Designing an antibody Fv against a DUF7344 domain-containing protein

The surface this binder covers runs from the end of a helix through an exposed loop and a short strand into the next helix, with a later stretch of the chain alongside. It belongs to a DUF7344 domain-containing protein from Haloferacaceae, possibly a single domain of it. All structures and binding outcomes here come from computation, and none has been measured.

Target: MAAQGHSGTNRNRVQRVQDVLGDPRRRRVLRELADLPTEQVDFETLADRVAQTAPTDRERLASDLHHIHLPKLADLGVITYDAKHRTITHHTCRVADVLALASEALEHTR

Starting Fv: VH: QVQLQQSRAELARPGASVKMSCKASGYTFTDHYMQWVKQRPGQALEWIGYINLGNGFTKNNQKFKDKATLTADKSSSTAYMQLSSLTSDDSAVYYCARQNNRYDYWGQGTTLTVSS VL: DIVLTQSPAILSVTPGDSVSLSCRASQSVYRSLHWYQQRSHESPRLLITYASNLASGIPSRFSGNGSGTDFTLNINSVETEDFGMYFCQQSASAPVTFGGGTKLEIK

Predicted complex (target, then binder):
């Protein structure tokens, strides 16, 4: 890693990861997905699991998941959100890659 | 066409270990979980656990944590399950399986018989 | 662990009858309840996902409903190929658990 220099592309990817995963609500979604026994889950189950540990109104939380959090996680490539069938697929390999980039960046910027 | 081909039937003695395989074809192996399930004759299916084929992460039913070890070989698109310290209670048919919202794929099952 | 209780254990019917199979969960599984068929000496086959979604290639005489703890699989006009075992399975929480099954047999 000492041979890897910073590039504008690498810095931009790290910034996107930090912007999306800096929100504790989105990190909670990923933790709940990781705890499930299947790679795919229905929206209502995910929403109820996240709501169990959040002080947010269930309807507001579901609206935020649908409109904000799941789309942002999908844009990062760590999930697939099929709104028509109301299912979420967790891509854990991509999460590991994304977290590795974030960890490397923090190591070099601190 | 998606296929899960499991290894042939096993006969083993108590105390031994066996390793059975599940070879996947017809889809991208690393994008999915592989589930393992036990079925004793006339009994309900029991979930053993899964392996994430992309990163090797496993999650086992606590009941099987010291019994079953799940591994995978990406280069051969093959998942493995090793059962250790065999007893007669381990005699069963074992399935590998994959499913999503609309489809499921099951191996044909591997029968394990544990007898002295 | 979430216990799934199926009833009845055995259901004897004549082809053409319509039947309902019950699955009850010991705690809410939301809609993460799935139904499988298993004929003698065969692997399980998915019928219904998430309580009510018909799997690909499954005839429309099969349907499912329910949420929370009470779920039903319906078979409208049973055909001879439908005899065998039926299992429910939950995926809401690890460990994944299955019901004990309902045997659908010819009367």
């Amino acid at each position: 890693m000492a041979a890897q220099g910073h590039s504008g592309t690498n810095r931009n990817r790290v910034q996107r990861v930090q912007d999306v995963l800096g929100d504790p609500r989105r990190r909670r979604v990923l933790r709940e997905l990781a705890d499930l026994p299947t790679e795919q889950v229905d929206f209502e189950t995910l929403a109820d699991r996240v709501a169990q540990t959040a002080p947010t109104d269930r309807e507001r939380l579901a609206s935020d998941l649908h409109h904000i959090h799941l789309p942002k996680l999908a844009d990062l490539g760590v999930i697939t959100y099929d709104a028509k069938h109301r299912t979420i697929t967790h891509h854990t390999c991509r999460v590991a890659d994304v977290l590795a980039l974030a960890s490397e960046a923090l190591e070099h910027t601190r | 066409q998606v296929q899960l081909q499991q290894s042939r039937a096993e006969l083993a003695r108590p105390g031994a270990s066996v390793k059975m395989s599940c070879k996947a074809s017809g889809y991208t192996f690393t994008d999915h979980y592989m589930q393992w399930v036990k079925q004793r004759p006339g009994q309900a299916l029991e979930w053993i656990g899964y392996i994430n084929l992309g990163n090797g992460f496993t999650k086992n039913n606590q009941k099987f944590k010291d019994k079953a070890t799940l591994t995978a070989d990406k280069s051969s698109s093959t998942a493995y399950m090793q059962l250790s310290s065999l007893t007669s209670d381990d005699s069963a048919v074992y399935y590998c399986a994959r499913q999503n919202n609309r489809y499921d794929y099951w191996g044909q099952g591997t029968t394990l018989t544990v007898s002295s | 662990d979430i216990v799934l209780t199926q009833s009845p254990a055995i259901l004897s019917v004549t082809p053409g009858d319509s039947v309902s199979l019950s699955c009850r969960a010991s705690q809410s599984v939301y809609r993460s309840l799935h139904w499988y068929q298993q004929r003698s000496h065969e692997s399980p086959r998915l019928l219904i996902t998430y309580a009510s979604n018909l799997a690909s290639g499954i005839p429309s005489r099969f349907s499912g409903n329910g949420s929370g703890t009470d779920f039903t699989l319906n078979i409208n006009s049973v055909e001879t190929e439908d005899f065998g075992m039926y299992f429910c399975q939950q995926s809401a929480s690890a460990p994944v658990t299955f019901g004990g099954g309902t045997k659908l047999e010819i009367k």

Binder residues are marked VH or VL and numbered sequentially along each chain; unmarked residues are the target's. At the start, VH covers the loop around P37, T38 and E39, while VL lies along the strand from Q40 to D42 and the helix beyond. Each mutant is compared with the template, the best design so far.

Predicted engagement of the target by the VH Y50F + VL R31H mutant is essentially unchanged. Phenylalanine at VH 50, in CDR-H2, rests against P37 as tyrosine does, suggesting that the hydroxyl is dispensable. Either residue at VL 31 only grazes D42 and T45. The template stays.

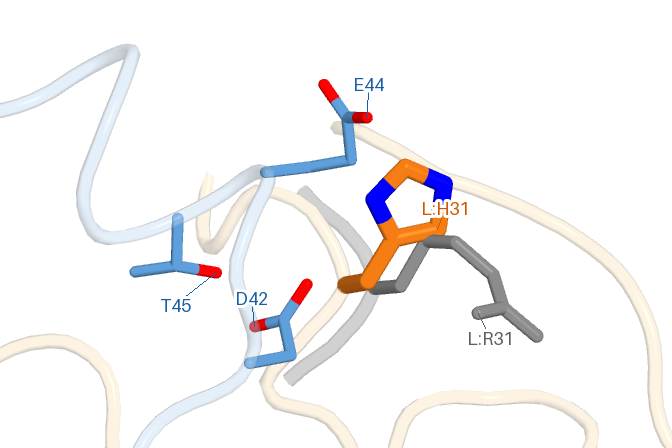
VL R31H near target D42, E44 and T45, with the old side chain gray, the new one orange and target residues blue. Here and below, any dashes link polar atoms that lie close in one sampled model; only those that persist from model to model count as bonds in the text.

With VL Y50L + VL A92L, the binder is predicted to grip about as well as the template, which stays. Leucine at VL 50, in CDR-L2, gives up a hydrogen bond to the Q40 backbone but still covers V41 and D42 and reaches T87. VL 92 bonds to R49 through its backbone, which may explain why a larger side chain is tolerated.

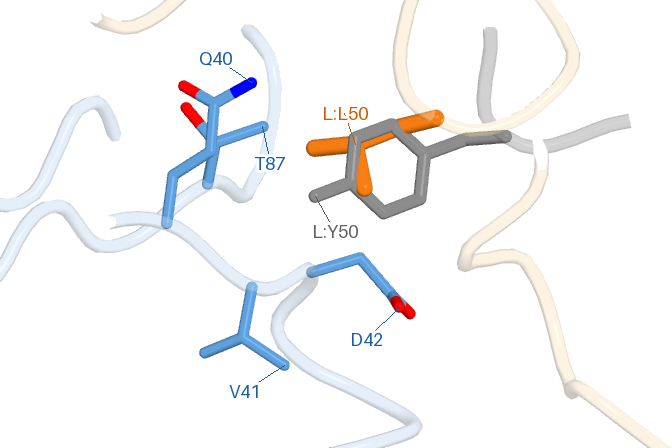
VL Y50L with target Q40, V41, D42 and T87.

VH Y33H + VL Y30V is likely, by prediction, a looser binder than the template. Histidine at VH 33, in CDR-H1, gains a hydrogen bond to T92 but loses the packing on T38 and the backbone bond to E39. Valine at VL 30 keeps D48 and lets go of T45. Nearby VH contacts with P37 and E39 also vanish, suggesting a poorer seat on the loop.

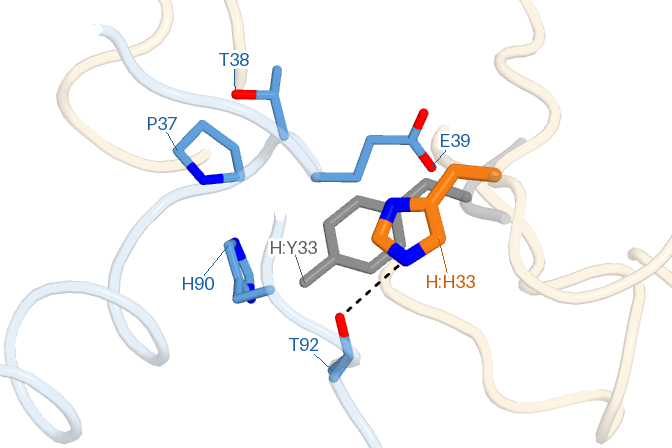
VH Y33H with target P37, T38, E39, H90 and T92.

For VH Y33K + VH N55K, the computed verdict is a large loss. The tyrosine lies against T38 and E39 and the asparagine against C93, but the mutant cannot be placed reliably on the target, so there are no new contacts to explain the result.

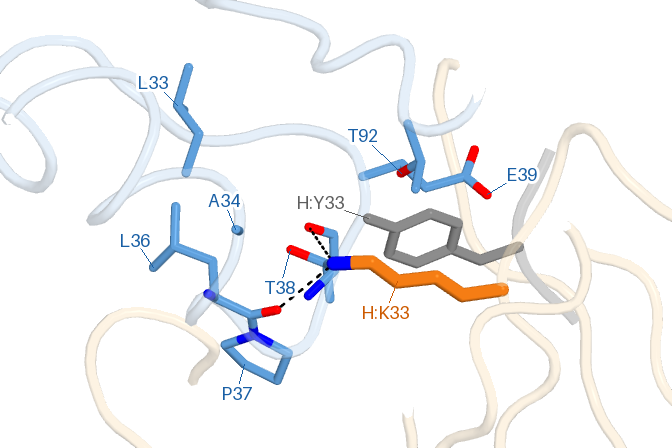
VH Y33K with target L33, A34, L36 to E39 and T92.

Modelled engagement by the VL R31M + VL Y50R mutant wanes. Arginine at VL 50 packs against D42 without forming a salt bridge and abandons Q40 and V41, while methionine at VL 31 merely brushes T45. Since leucine is tolerated at VL 50, this strand may want nonpolar coverage more than a complementary charge.

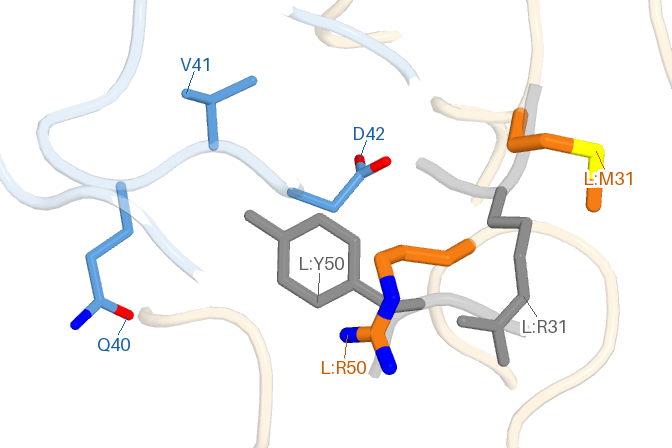
VL Y50R + VL R31M with target Q40, V41 and D42.

With VH Y50K + VL Y30R, the expected grip is worse. Arginine at VL 30 forms a salt bridge with D48 but leaves T45. Lysine at VH 50 no longer packs against P37, and VH Q35 loses its bond to that residue's backbone. A flexible, charged side chain is plausibly a poor substitute for a ring against proline.

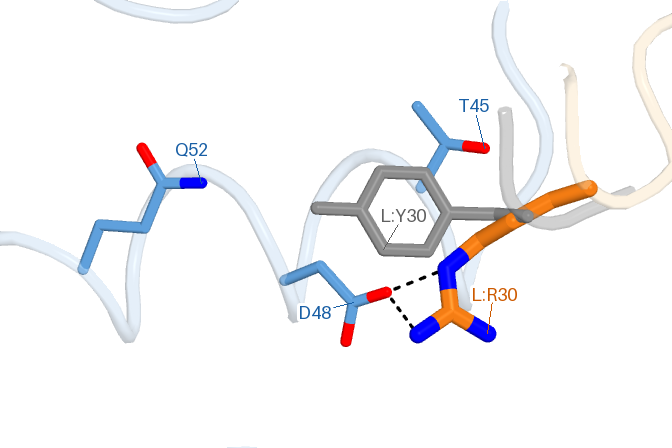
VL Y30R with target T45, D48 and Q52.

VL Y50W + VL S91V is predicted to bind more tightly and becomes the template. Tryptophan forgoes the bond to the Q40 backbone but spreads across Q40, V41, D42 and T87. In CDR-L3, valine packs against T38, which serine hardly reaches. Both add nonpolar contact, and either could account for the gain.

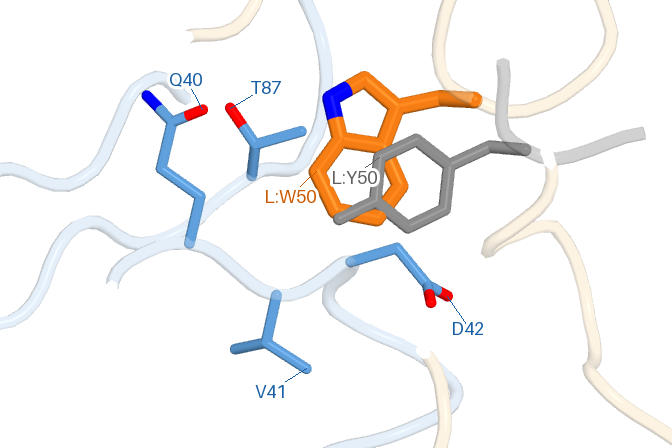
VL Y50W with target Q40, V41, D42 and T87.

The computed verdict on VH Y33R + VL Y30A is a loss. Arginine gives up packing on T92 but hydrogen-bonds to H90 and the backbone of L36, P37 and T38. Alanine at VL 30, in CDR-L1, keeps E44 and T45 while losing the tyrosine's packing and hydrogen bond with D48. This exchange does not clearly explain the decline, and the template stays.

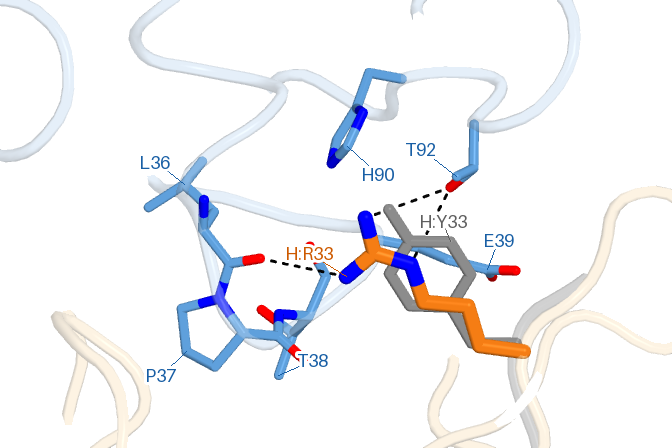
VH Y33R with target L36 to E39, H90 and T92.

Predicted engagement by the VH Y33K + VH K59Y mutant falls sharply. Lysine at VH 33 retains only the backbone bond to E39, losing the packing on T38, E39 and T92. Tyrosine at VH 59 finds no lasting partner to replace the D35 backbone. Both mutants carrying VH Y33K fare badly, though neither tests it alone.

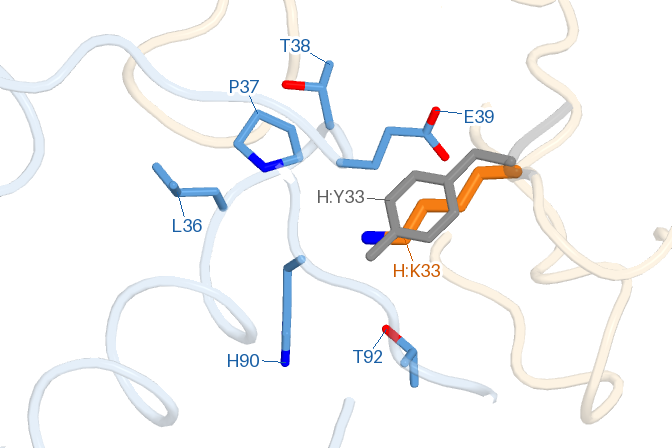
VH Y33K with target L36 to E39, H90 and T92.

With VH N100H + VL Y30A, the binder is modelled to grip better, and both mutations enter the template. In CDR-H3, asparagine only skims Q40, whereas histidine packs against it and hydrogen-bonds to E39. VH D31 also gains contact with C93. Alanine again gives up D48, so that contact is evidently not essential, although alanine itself is not shown to help.

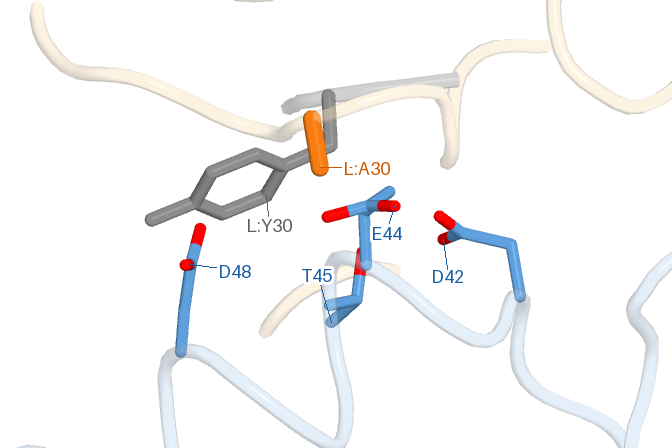
VL Y30A with target D42, E44, T45 and D48.

VL A30G + VL W50Y is expected to bind more loosely than the template. Tyrosine covers the same residues as tryptophan and restores the bond to the Q40 backbone. Glycine, however, loses hold of E44 and T45, and the bond from VH H100 to E39 disappears. Even a methyl group may matter against this helix, but the smaller ring could share the blame.

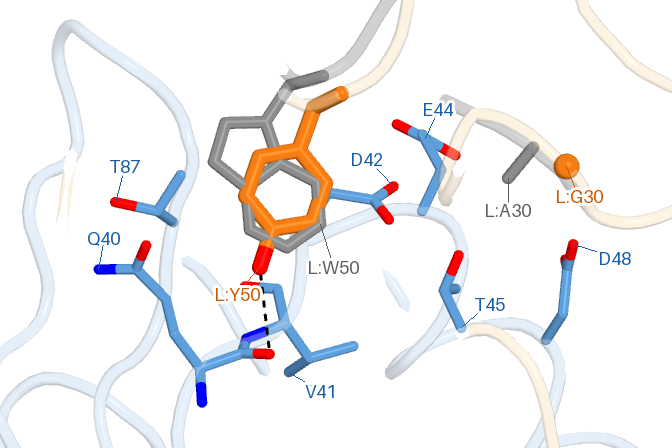
VL W50Y + VL A30G with target Q40 to D42, E44, T45, D48 and T87.

For VH Y33R + VL S93D, the computed verdict is a gain, and this mutant becomes the template. Arginine gives up packing on P37 but hydrogen-bonds to H90, T92 and the backbone of L33, L36 and T38. Its guanidinium group is well suited to the exposed carbonyls of a helix end and loop. Aspartate turns a glancing contact with R49 into a salt bridge. VH Y33R also appears in an earlier losing mutant, so the gain may depend on the aspartate or on VH H100, now present.

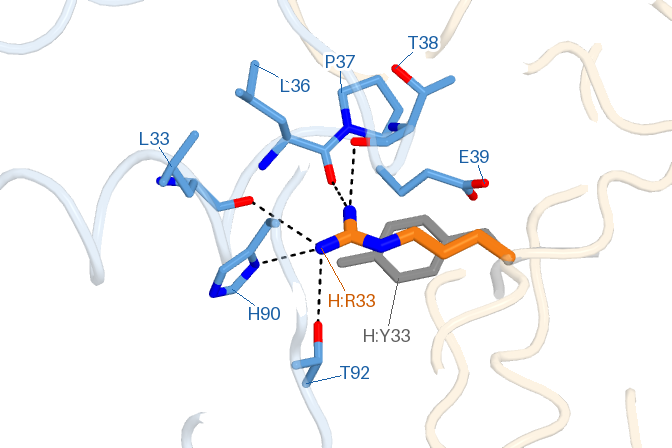
VH Y33R with target L33, L36 to E39, H90 and T92.

Modelled engagement by the VH D31L + VH N101K mutant drops steeply. Aspartate packs along H91 to C93 and bonds to the backbone of T92 and C93, whereas leucine, with no polar group, only rests against C93. Lysine keeps the backbone bond to Q40 but loses asparagine's side-chain bond. VH R98 and VH H100 also lose their bonds to E39, suggesting that these polar contacts support one another.

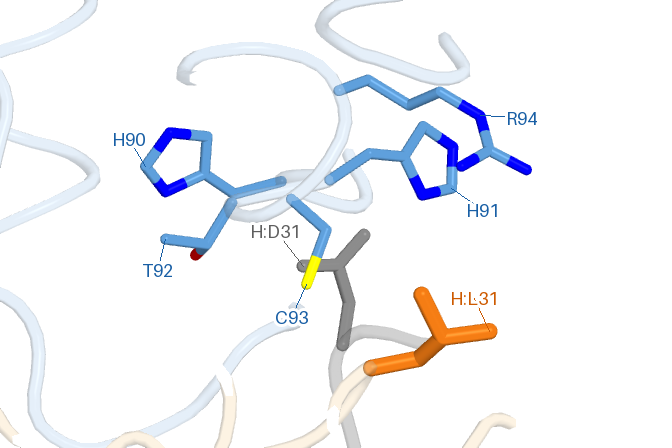
VH D31L with target H90 to R94.

With VH R33L + VH Q35E, the predicted grip is far worse. Leucine loses all of arginine's hydrogen bonds and packs only against E39. Glutamate lacks the amide with which glutamine can donate a bond to the P37 backbone, and it brings negative charge toward an acidic surface. VH D31 loses contacts with T92 and C93 too.

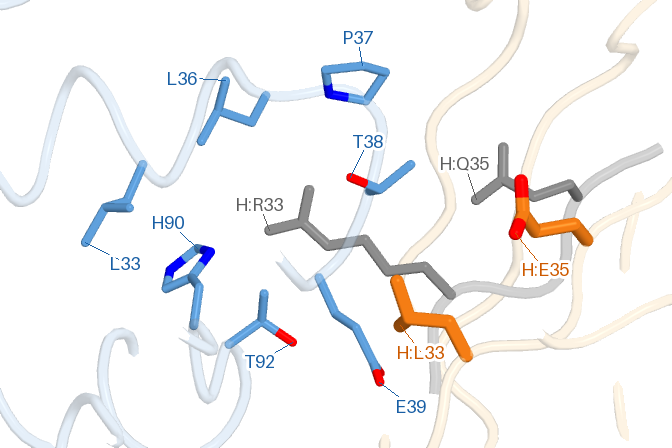
VH R33L + VH Q35E with target L33, L36 to E39, H90 and T92.

VH R33F + VL W50Y is predicted to be looser than the template. Phenylalanine packs across P37, T38, E39 and T92 but cannot replace arginine's side-chain hydrogen bonds, and VH D31 loses its contacts with H91 and T92. Tyrosine at VL 50 keeps its packing partners and adds bonds to Q40, so the VH change seems the likelier cause.

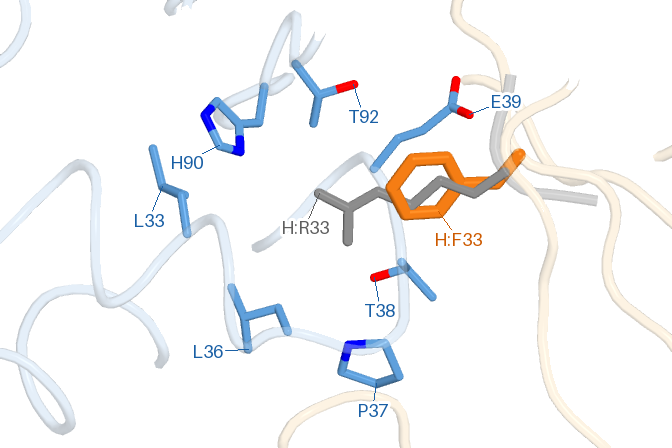
VH R33F with target L33, L36 to E39, H90 and T92.

The best design overall carries VH Y33R + VH N100H + VL Y30A + VL Y50W + VL S91V + VL S93D. It is predicted to bind far better than the starting Fv, and its interface is modelled with confidence.

Best design: VH: QVQLQQSRAELARPGASVKMSCKASGYTFTDHRMQWVKQRPGQALEWIGYINLGNGFTKNNQKFKDKATLTADKSSSTAYMQLSSLTSDDSAVYYCARQHNRYDYWGQGTTLTVSS VL: DIVLTQSPAILSVTPGDSVSLSCRASQSVARSLHWYQQRSHESPRLLITWASNLASGIPSRFSGNGSGTDFTLNINSVETEDFGMYFCQQVADAPVTFGGGTKLEIK

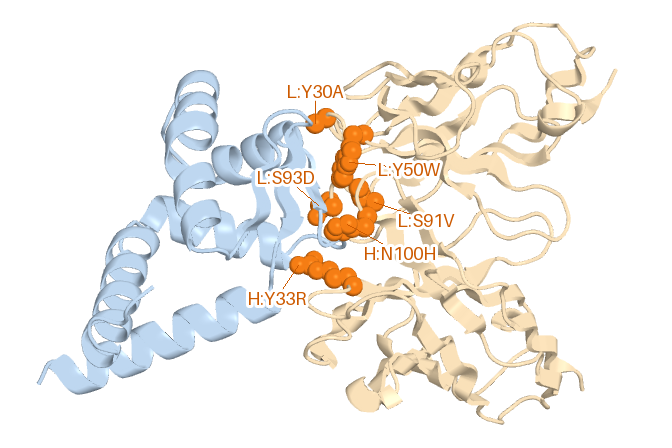
The whole final complex, with the target pale blue, the binder pale orange and side chains that differ from the start as orange spheres.

Because the mutations come in pairs, preferences at single positions remain inferences. Around the target's loop, the predictions favor a ring at VH 50 against P37, an amide at VH 35 for the P37 backbone, and a small nonpolar residue at VL 91 against T38. Arginine suits VH 33 when accompanied by histidine at VH 100, which engages E39 and Q40, and aspartate at VL 93, opposite R49. Short polar side chains suit VH 31, facing the backbone of T92 and C93, and VH 101, facing Q40. The strand from Q40 to D42 favors a broad nonpolar face at VL 50, with tryptophan in the best design, while alanine at VL 30 suffices against E44 and T45.

The predictions argue against removing the hydrogen-bonding groups at VH 31, VH 33 and VH 35, or trimming VL 30 to glycine. They also discourage adding positive charge simply because the surface is acidic: every mutant that introduces lysine is predicted to bind worse, as are those with arginine at VL 30 or VL 50.